# Designing a nanobody against a Bacteroidota acylphosphatase

Target acylphosphatase: MPTIHLVIKGKVQGVFFRATAKDVAKALDLKGWVKNTPEGDVEVLATGDEDAIRQFIEWSKRGPDKALVSSVAVTSLNEKPFNDFRIIRG

Starting nanobody: QVQLVESGGGVVQPGRSLRLSCAASGFTGEVLSMGWYRQAPGKQRELVARILISSGRINYADSVKGRFTISRDNSKNTMYLQMNSLKPEDTAVYYCAAFTLLPGGGVIAHWGQGTQVTVSS

Here is the predicted structure of the unmutated complex.
């Protein structure tokens, strides 16, 4: 299964982005994590079905209502297995 | 407006089969996945099987792999769960669920009322 890395820039922290991303990822059987970065971005690592990943990327371009996403940088990685999808703090 | 209606539950002896149906209607917006969940008395609701709508990829709980089969009839908006080789530990209320993407970017879970499956030895 493919693994992708996302860096989501904009007004994306403090707007429920991580919680909403977890809900979307779980509904799509994606595994991995989401976190806030010190730079003010949201960072995601996700492993799962190719179509599910594509849907997640399209979702992340808009995010939740209060988010203002300016860019989404996507990088393909070697497959990394995960058992769940978690919010990482710190 | 979204309605999920389960049917096909009942009381059966171990080793027998049942087929559950979930009739779905009223979806607005994108459906991300659908599936079957179950809840035994005193336990948390757990995933049994899920279909990702866009790809058709299926995920089963380990406890039911090889015994249960999830399927969909797209023309009738109906999802099925074929349950073979039933065991007493399969006794639970079975729920169908759908997860839809809201216009505001979140996910809403739609649940049916559930159908009882009892496997008695």
């Amino acid at each position: 299964m493919p693994t992708i890395h996302l860096v989501i820039k904009g007004k994306v922290q403090g707007v429920f982005f991580r919680a909403t991303a977890k809900d979307v990822a779980k509904a799509l059987d994606l595994k991995g994590w989401v976190k806030n970065t010190p730079e003010g971005d949201v960072e995601v690592l996700a492993t799962g079905d190719e179509d599910a990943i594509r849907q997640f990327i399209e979702w992340s371009k808009r995010g939740p209502d209060k988010a203002l996403v300016s860019s989404v940088a996507v990088t393909s990685l070697n497959e990394k297995p995960f058992n769940d999808f978690r919010i990482i703090r710190g | 407006q979204v309605q999920l209606v389960e049917s096909g539950g009942g009381v059966v002896q171990p080793g027998r089969s049942l087929r559950l149906s979930c009739a779905a209607s009223g979806f607005t917006g994108e459906v991300l996945s659908m599936g079957w969940y179950r809840q035994a008395p005193g336990k948390q609701r757990e995933l049994v099987a899920r279909i990702l709508i866009s790809s058709g990829r299926i995920n089963y709980a380990d406890s039911v792999k090889g015994r249960f089969t999830i399927s969909r009839d797209n023309s009738k908006n109906t999802m099925y769960l074929q349950m073979n080789s039933l065991k007493p530990e399969d006794t639970a209320v079975y729920y169908c669920a759908a997860f839809t993407l809201l216009p505001g970017g979140g996910v809403i879970a739609h649940w049916g009322q559930g159908t009882q499956v009892t496997v008695s030895s």

The target site spans two helices, one bearing A27 and L28 and the other Q55, E58 and W59, plus loops carrying the acidic D29, D49 and D65. The nanobody reaches it with its three binding loops, CDR1 to CDR3.

All structures and outcomes here are computed predictions, with no affinity measurements behind them. Numbering runs sequentially along each chain and follows no antibody scheme. Every mutation is made in the current lead, the best binder so far, and judged against it.

## N59M

Problem: Could N59M cost the binder some of its grip?

Solution: Yes, the predicted grip loosens, and the starting design remains the lead. Both side chains at this CDR2 position rest against target D29, but greasy methionine is probably a poorer neighbour for a carboxylate.

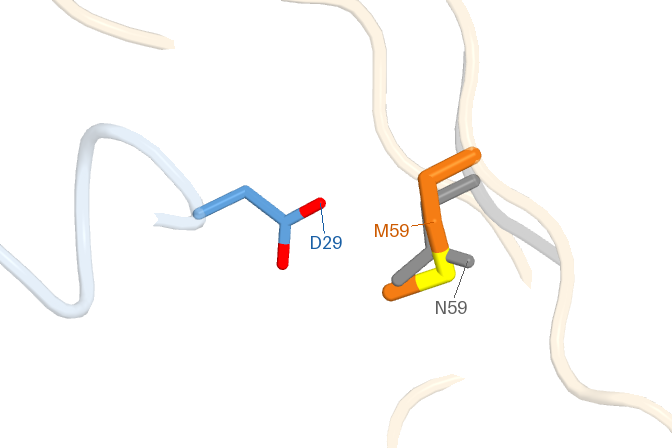
N59M beside target D29, with the old side chain gray, the new one orange and the target blue. The close-ups each come from a single predicted structure, whose polar contacts are dashed; the description keeps to bonds found in a majority of the models.

## S54R

Problem: Does S54R reduce binding?

Solution: No, predicted binding increases, and this mutant becomes the current lead. In CDR2, serine hydrogen-bonds to target Q55, whereas arginine lies against Q55 and forms a salt bridge with target E58. That charge pairing plausibly outweighs the contacts that binder L52 and S55 lose with target D49.

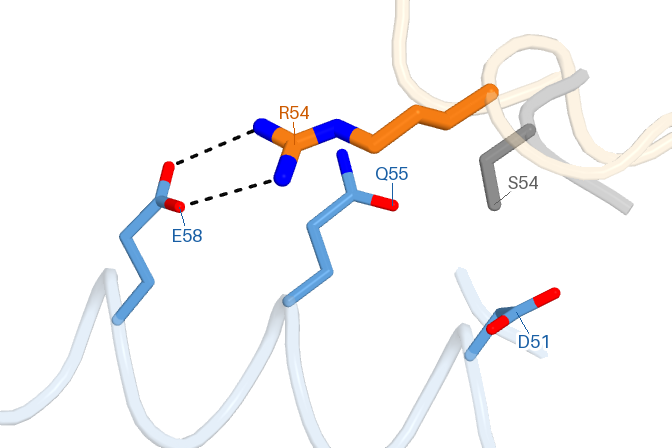
S54R with target D51, Q55 and E58.

## I108A

Problem: Up, down or flat: how does I108A affect binding?

Solution: Up, by prediction, so the mutation is carried forward. Neither side chain at this CDR3 position touches the target steadily, which leaves the gain unexplained by contacts.

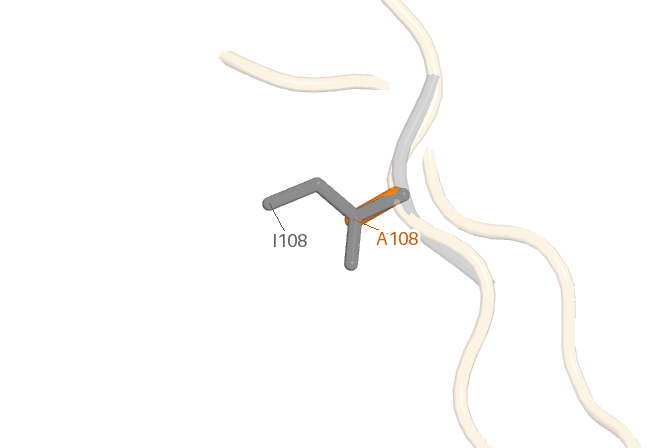
I108A, with no target residue close enough to draw.

## L52H

Problem: How does L52H alter the interaction with the target?

Solution: The predicted interaction is greatly diminished, and leucine stays. This CDR2 residue sits against target L28, but the histidine mutant cannot be placed reliably on the target. A polar ring may fit this hydrophobic spot badly.

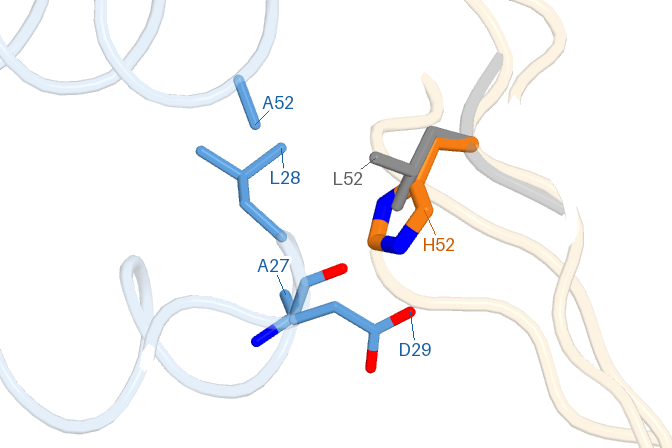
L52H overlaid on the current lead's pose, with target A27, L28, D29 and A52.

## L32I

Problem: Does the L32I mutant hold the target more tightly?

Solution: Seemingly not; its modelled grip loosens sharply, and it is dropped. In CDR1, isoleucine keeps leucine's contacts with target A27 and L28 and adds Q55. Those contacts do not explain the loss, though branching nearer the backbone may spoil the fit.

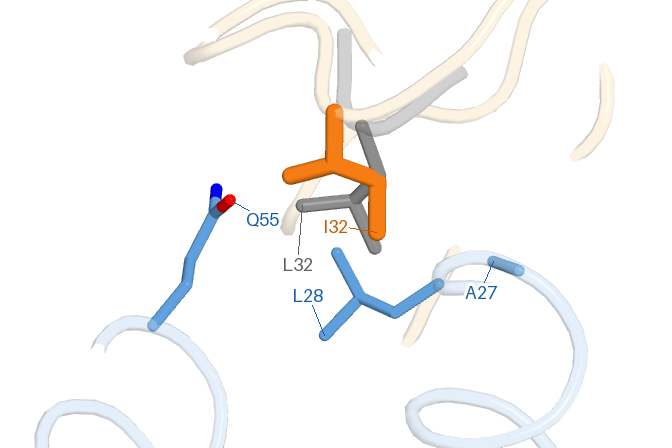
L32I with target A27, L28 and Q55.

## R54Y

Problem: Where does R54Y land relative to the current lead?

Solution: Far below it in predicted binding, so arginine stays. Tyrosine leans on target D51, giving up the Q55 contact and the E58 salt bridge. Binder N59 gains a hydrogen bond to target D29, while binder R50 stops packing there. Lost charge and awkward bulk probably both contribute.

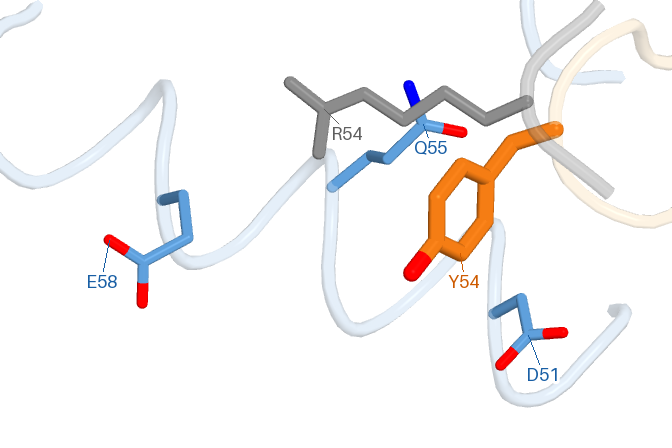
R54Y with target D51, Q55 and E58.

## G106Y

Problem: Could G106Y weaken the binder's grip?

Solution: No, the computed grip tightens, making this the current lead. Glycine in CDR3 only grazes target T20, while tyrosine rests on target P64 and hydrogen-bonds to D65. Binder L101 also settles against target W59. Aromatic rings pair well with proline, which may underlie the gain.

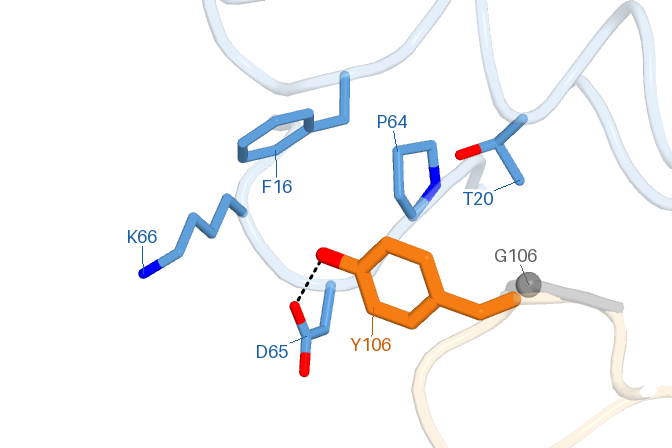
G106Y with target F16, T20, P64, D65 and K66.

## G105S

Problem: Does G105S reduce binding?

Solution: Yes, it reduces predicted binding, and glycine stays. Serine preserves this CDR3 position's backbone hydrogen bond to target W59 and adds one to the backbone of target G63. The contacts do not account for the decline: an extra hydrogen bond guarantees nothing.

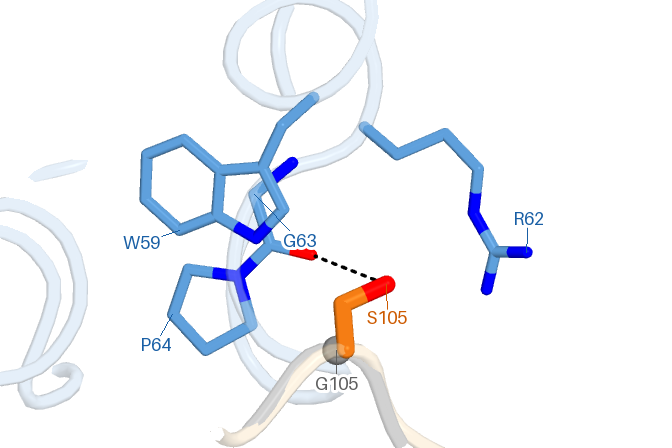
G105S with target W59, R62, G63 and P64.

## L32F

Problem: Does L32F send binding up or down, or leave it flat?

Solution: Down, as modelled, so the lead is unchanged. Leucine here touches target A27, while phenylalanine also reaches V24 and L28. Binder L52 and S55 regain contact with target D49, but binder R57 loses its salt bridge there, and L101 leaves target W59. The larger ring may unsettle the surrounding interface.

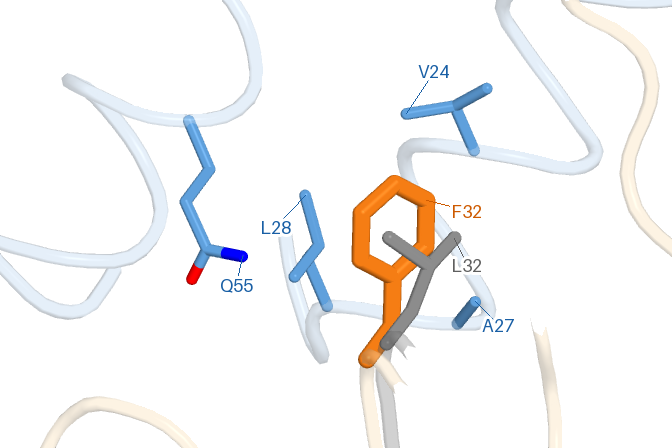
L32F with target V24, A27, L28 and Q55.

## E30I

Problem: What does E30I do to the interaction?

Solution: It leaves the predicted interaction about the same and is not kept. Isoleucine in CDR1 makes no lasting contact, losing glutamate's hydrogen bond to target Q55 but also removing a negative charge near target E58. Binder R54 gains a salt bridge to target D51. These effects may cancel.

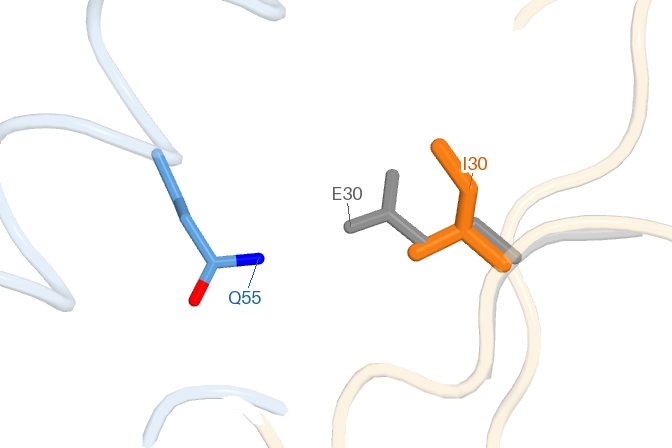
E30I with target Q55.

## R54G

Problem: Does the R54G mutant hold on more tightly?

Solution: Seemingly not; its predicted grip loosens, and arginine remains. Glycine merely brushes target D51 and Q55, and binder E30 loses its hydrogen bond to Q55. As with serine and tyrosine, the missing salt bridge to target E58 is a likely cost.

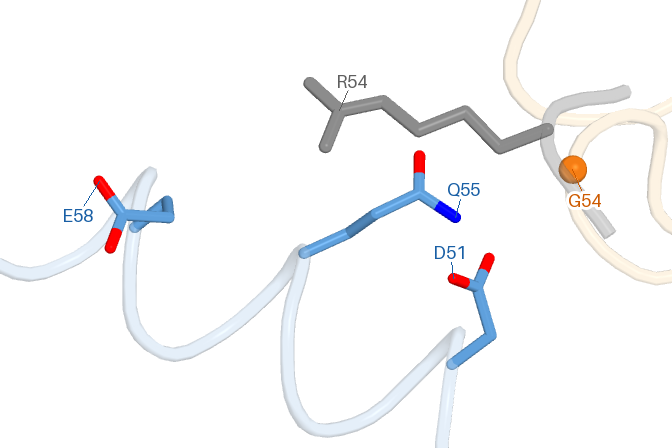
R54G with target D51, Q55 and E58.

## G105N

Problem: Where does G105N stand against the current lead?

Solution: On par in predicted binding, so glycine is retained. Asparagine keeps the backbone bond to target W59, nestles against W59, R62 and G63, and hydrogen-bonds to the G63 backbone. Binder L101 loses its contact with target W59, perhaps offsetting these additions. Size alone therefore cannot explain serine's result.

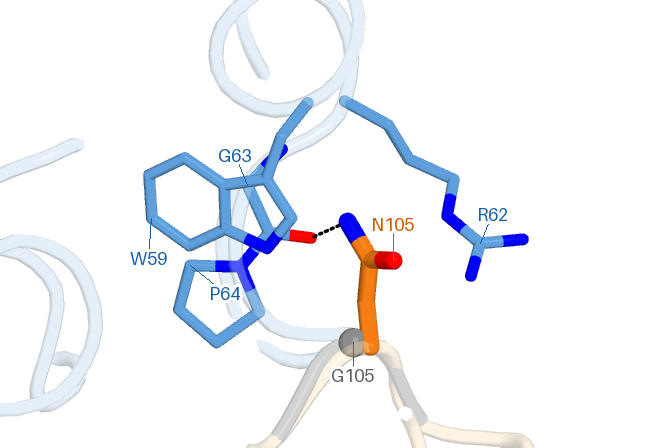
G105N with target W59, R62, G63 and P64.

## N59S

Problem: Could N59S cost the binder some grip?

Solution: No, the modelled grip stays much as before, and the lead stands. Serine hydrogen-bonds to target D29, where asparagine simply rests against it, and binder R50 stops packing on D29. One polar side chain appears to substitute for another.

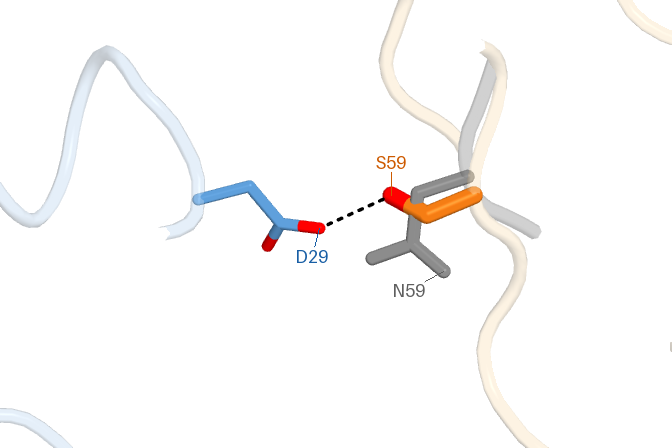
N59S with target D29.

## F99L

Problem: Does F99L lessen binding?

Solution: Yes, predicted binding falls, so phenylalanine stays. Both CDR3 side chains touch target A27, and binder L32 gains contact with target L28. The contacts offer no clear cause, although a flat ring may cover the small alanine better.

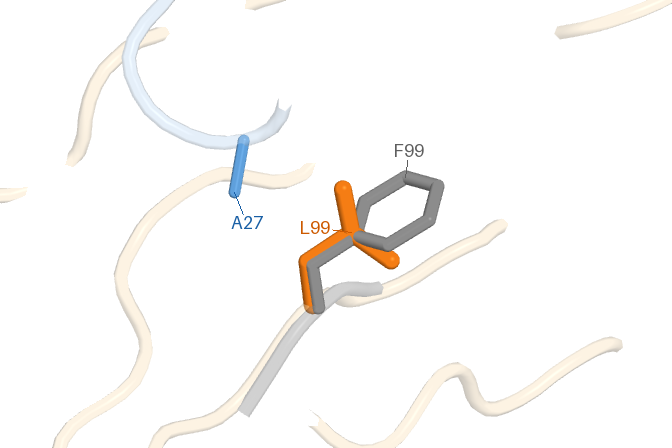
F99L with target A27.

## L52F

Problem: Up, down or flat: what does L52F do to binding?

Solution: Steeply down in the prediction, and the mutant is set aside. Phenylalanine spreads beyond target L28 to A27 and D29. Despite new contacts elsewhere, binder S33 and R50 lose their hydrogen bonds to the target backbone at A27 and K26, respectively. As with histidine, a ring seems to fit poorly in leucine's place.

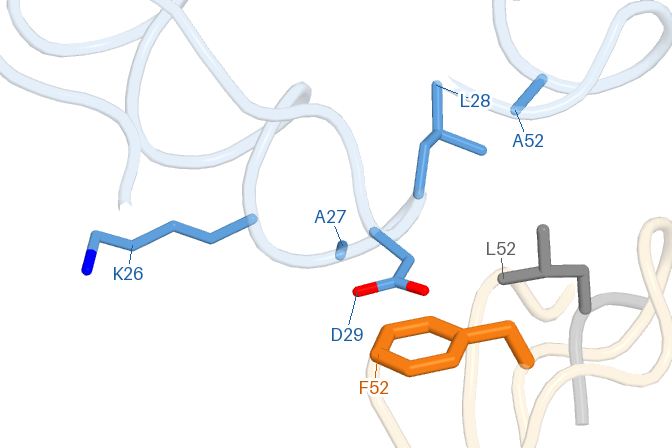
L52F with target K26, A27, L28, D29 and A52.

## Y106H

Problem: How does Y106H change the interaction?

Solution: The computed interaction is essentially unaltered, and tyrosine stays. Histidine still lies on target P64, but hydrogen-bonds to target T20 instead of D65. This suggests that a ring against the proline matters more than the particular hydrogen-bond partner.

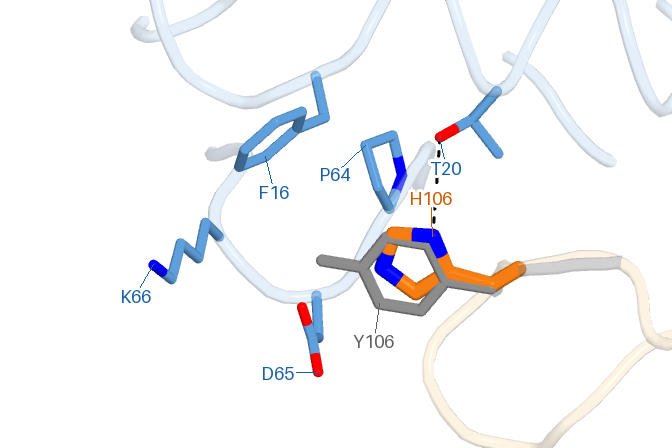
Y106H with target F16, T20, P64, D65 and K66.

## N59R

Problem: Does the N59R mutant grip the target more firmly?

Solution: Seemingly not; its predicted grip stays similar, so asparagine remains. Arginine keeps the contact with target D29 and adds a salt bridge to it, but also approaches the positive target K31. Repulsion may cancel the attraction.

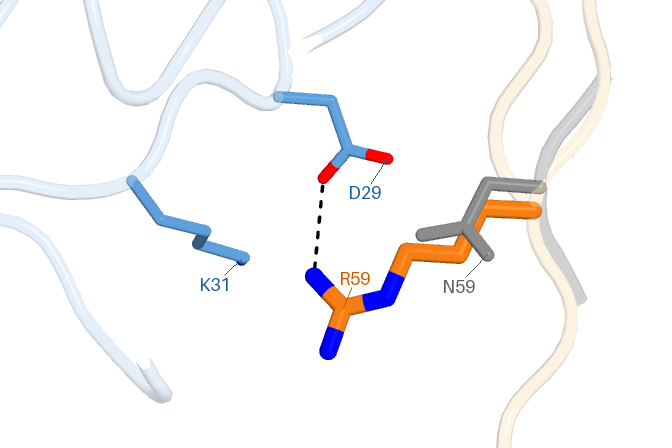
N59R with target D29 and K31.

## S33G

Problem: Where does S33G land relative to the current lead?

Solution: Far below it in predicted binding, and serine stays. Glycine in CDR1 loses the hydrogen bond to the backbone of target A27. The binder shifts, its R50 losing the bond to the target K26 backbone and its E30 the bond to target Q55. The serine hydroxyl probably helps hold the pose.

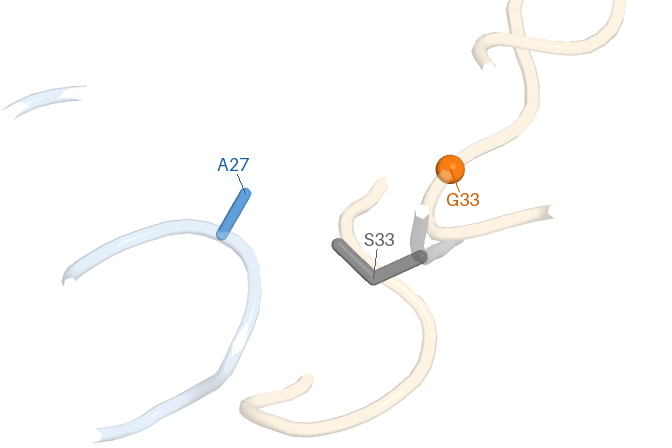
S33G with target A27.

## The final design

The best design carries S54R, I108A and G106Y, and ranks far above the start in predicted binding.

Final nanobody: QVQLVESGGGVVQPGRSLRLSCAASGFTGEVLSMGWYRQAPGKQRELVARILIRSGRINYADSVKGRFTISRDNSKNTMYLQMNSLKPEDTAVYYCAAFTLLPGGYVAAHWGQGTQVTVSS

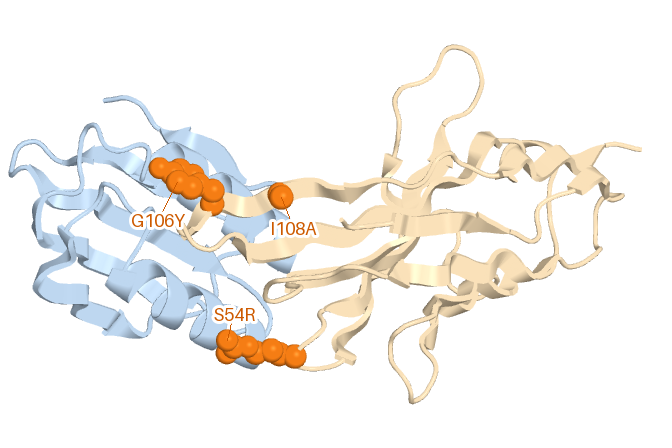
The final complex, with the target pale blue, the binder pale orange and its R54, A108 and Y106 side chains as orange spheres.

## What this target wants from a binder

The predictions favor a closely fitted core around target A27 and L28: leucines at binder positions 32 and 52, phenylalanine at 99, and hydrogen bonds from binder S33 and R50 to the target backbone.

Around that core, they favor arginine at binder position 54 to reach target E58, and a hydrogen-bonding ring, tyrosine or histidine, at 106 against target P64. Alanine is preferred to isoleucine at 108, for reasons the contacts do not reveal. Binder position 59 accepts varied polar side chains, 30 tolerates isoleucine, and 105 takes glycine or asparagine.

The largest predicted penalties come from rings at 52, isoleucine at 32, tyrosine at 54 and glycine at 33. Phenylalanine at 32, glycine at 54, methionine at 59, leucine at 99 and serine at 105 are also disfavored. In these models, preserving the core's shape and hydrogen bonds counts for more than adding contacts to it.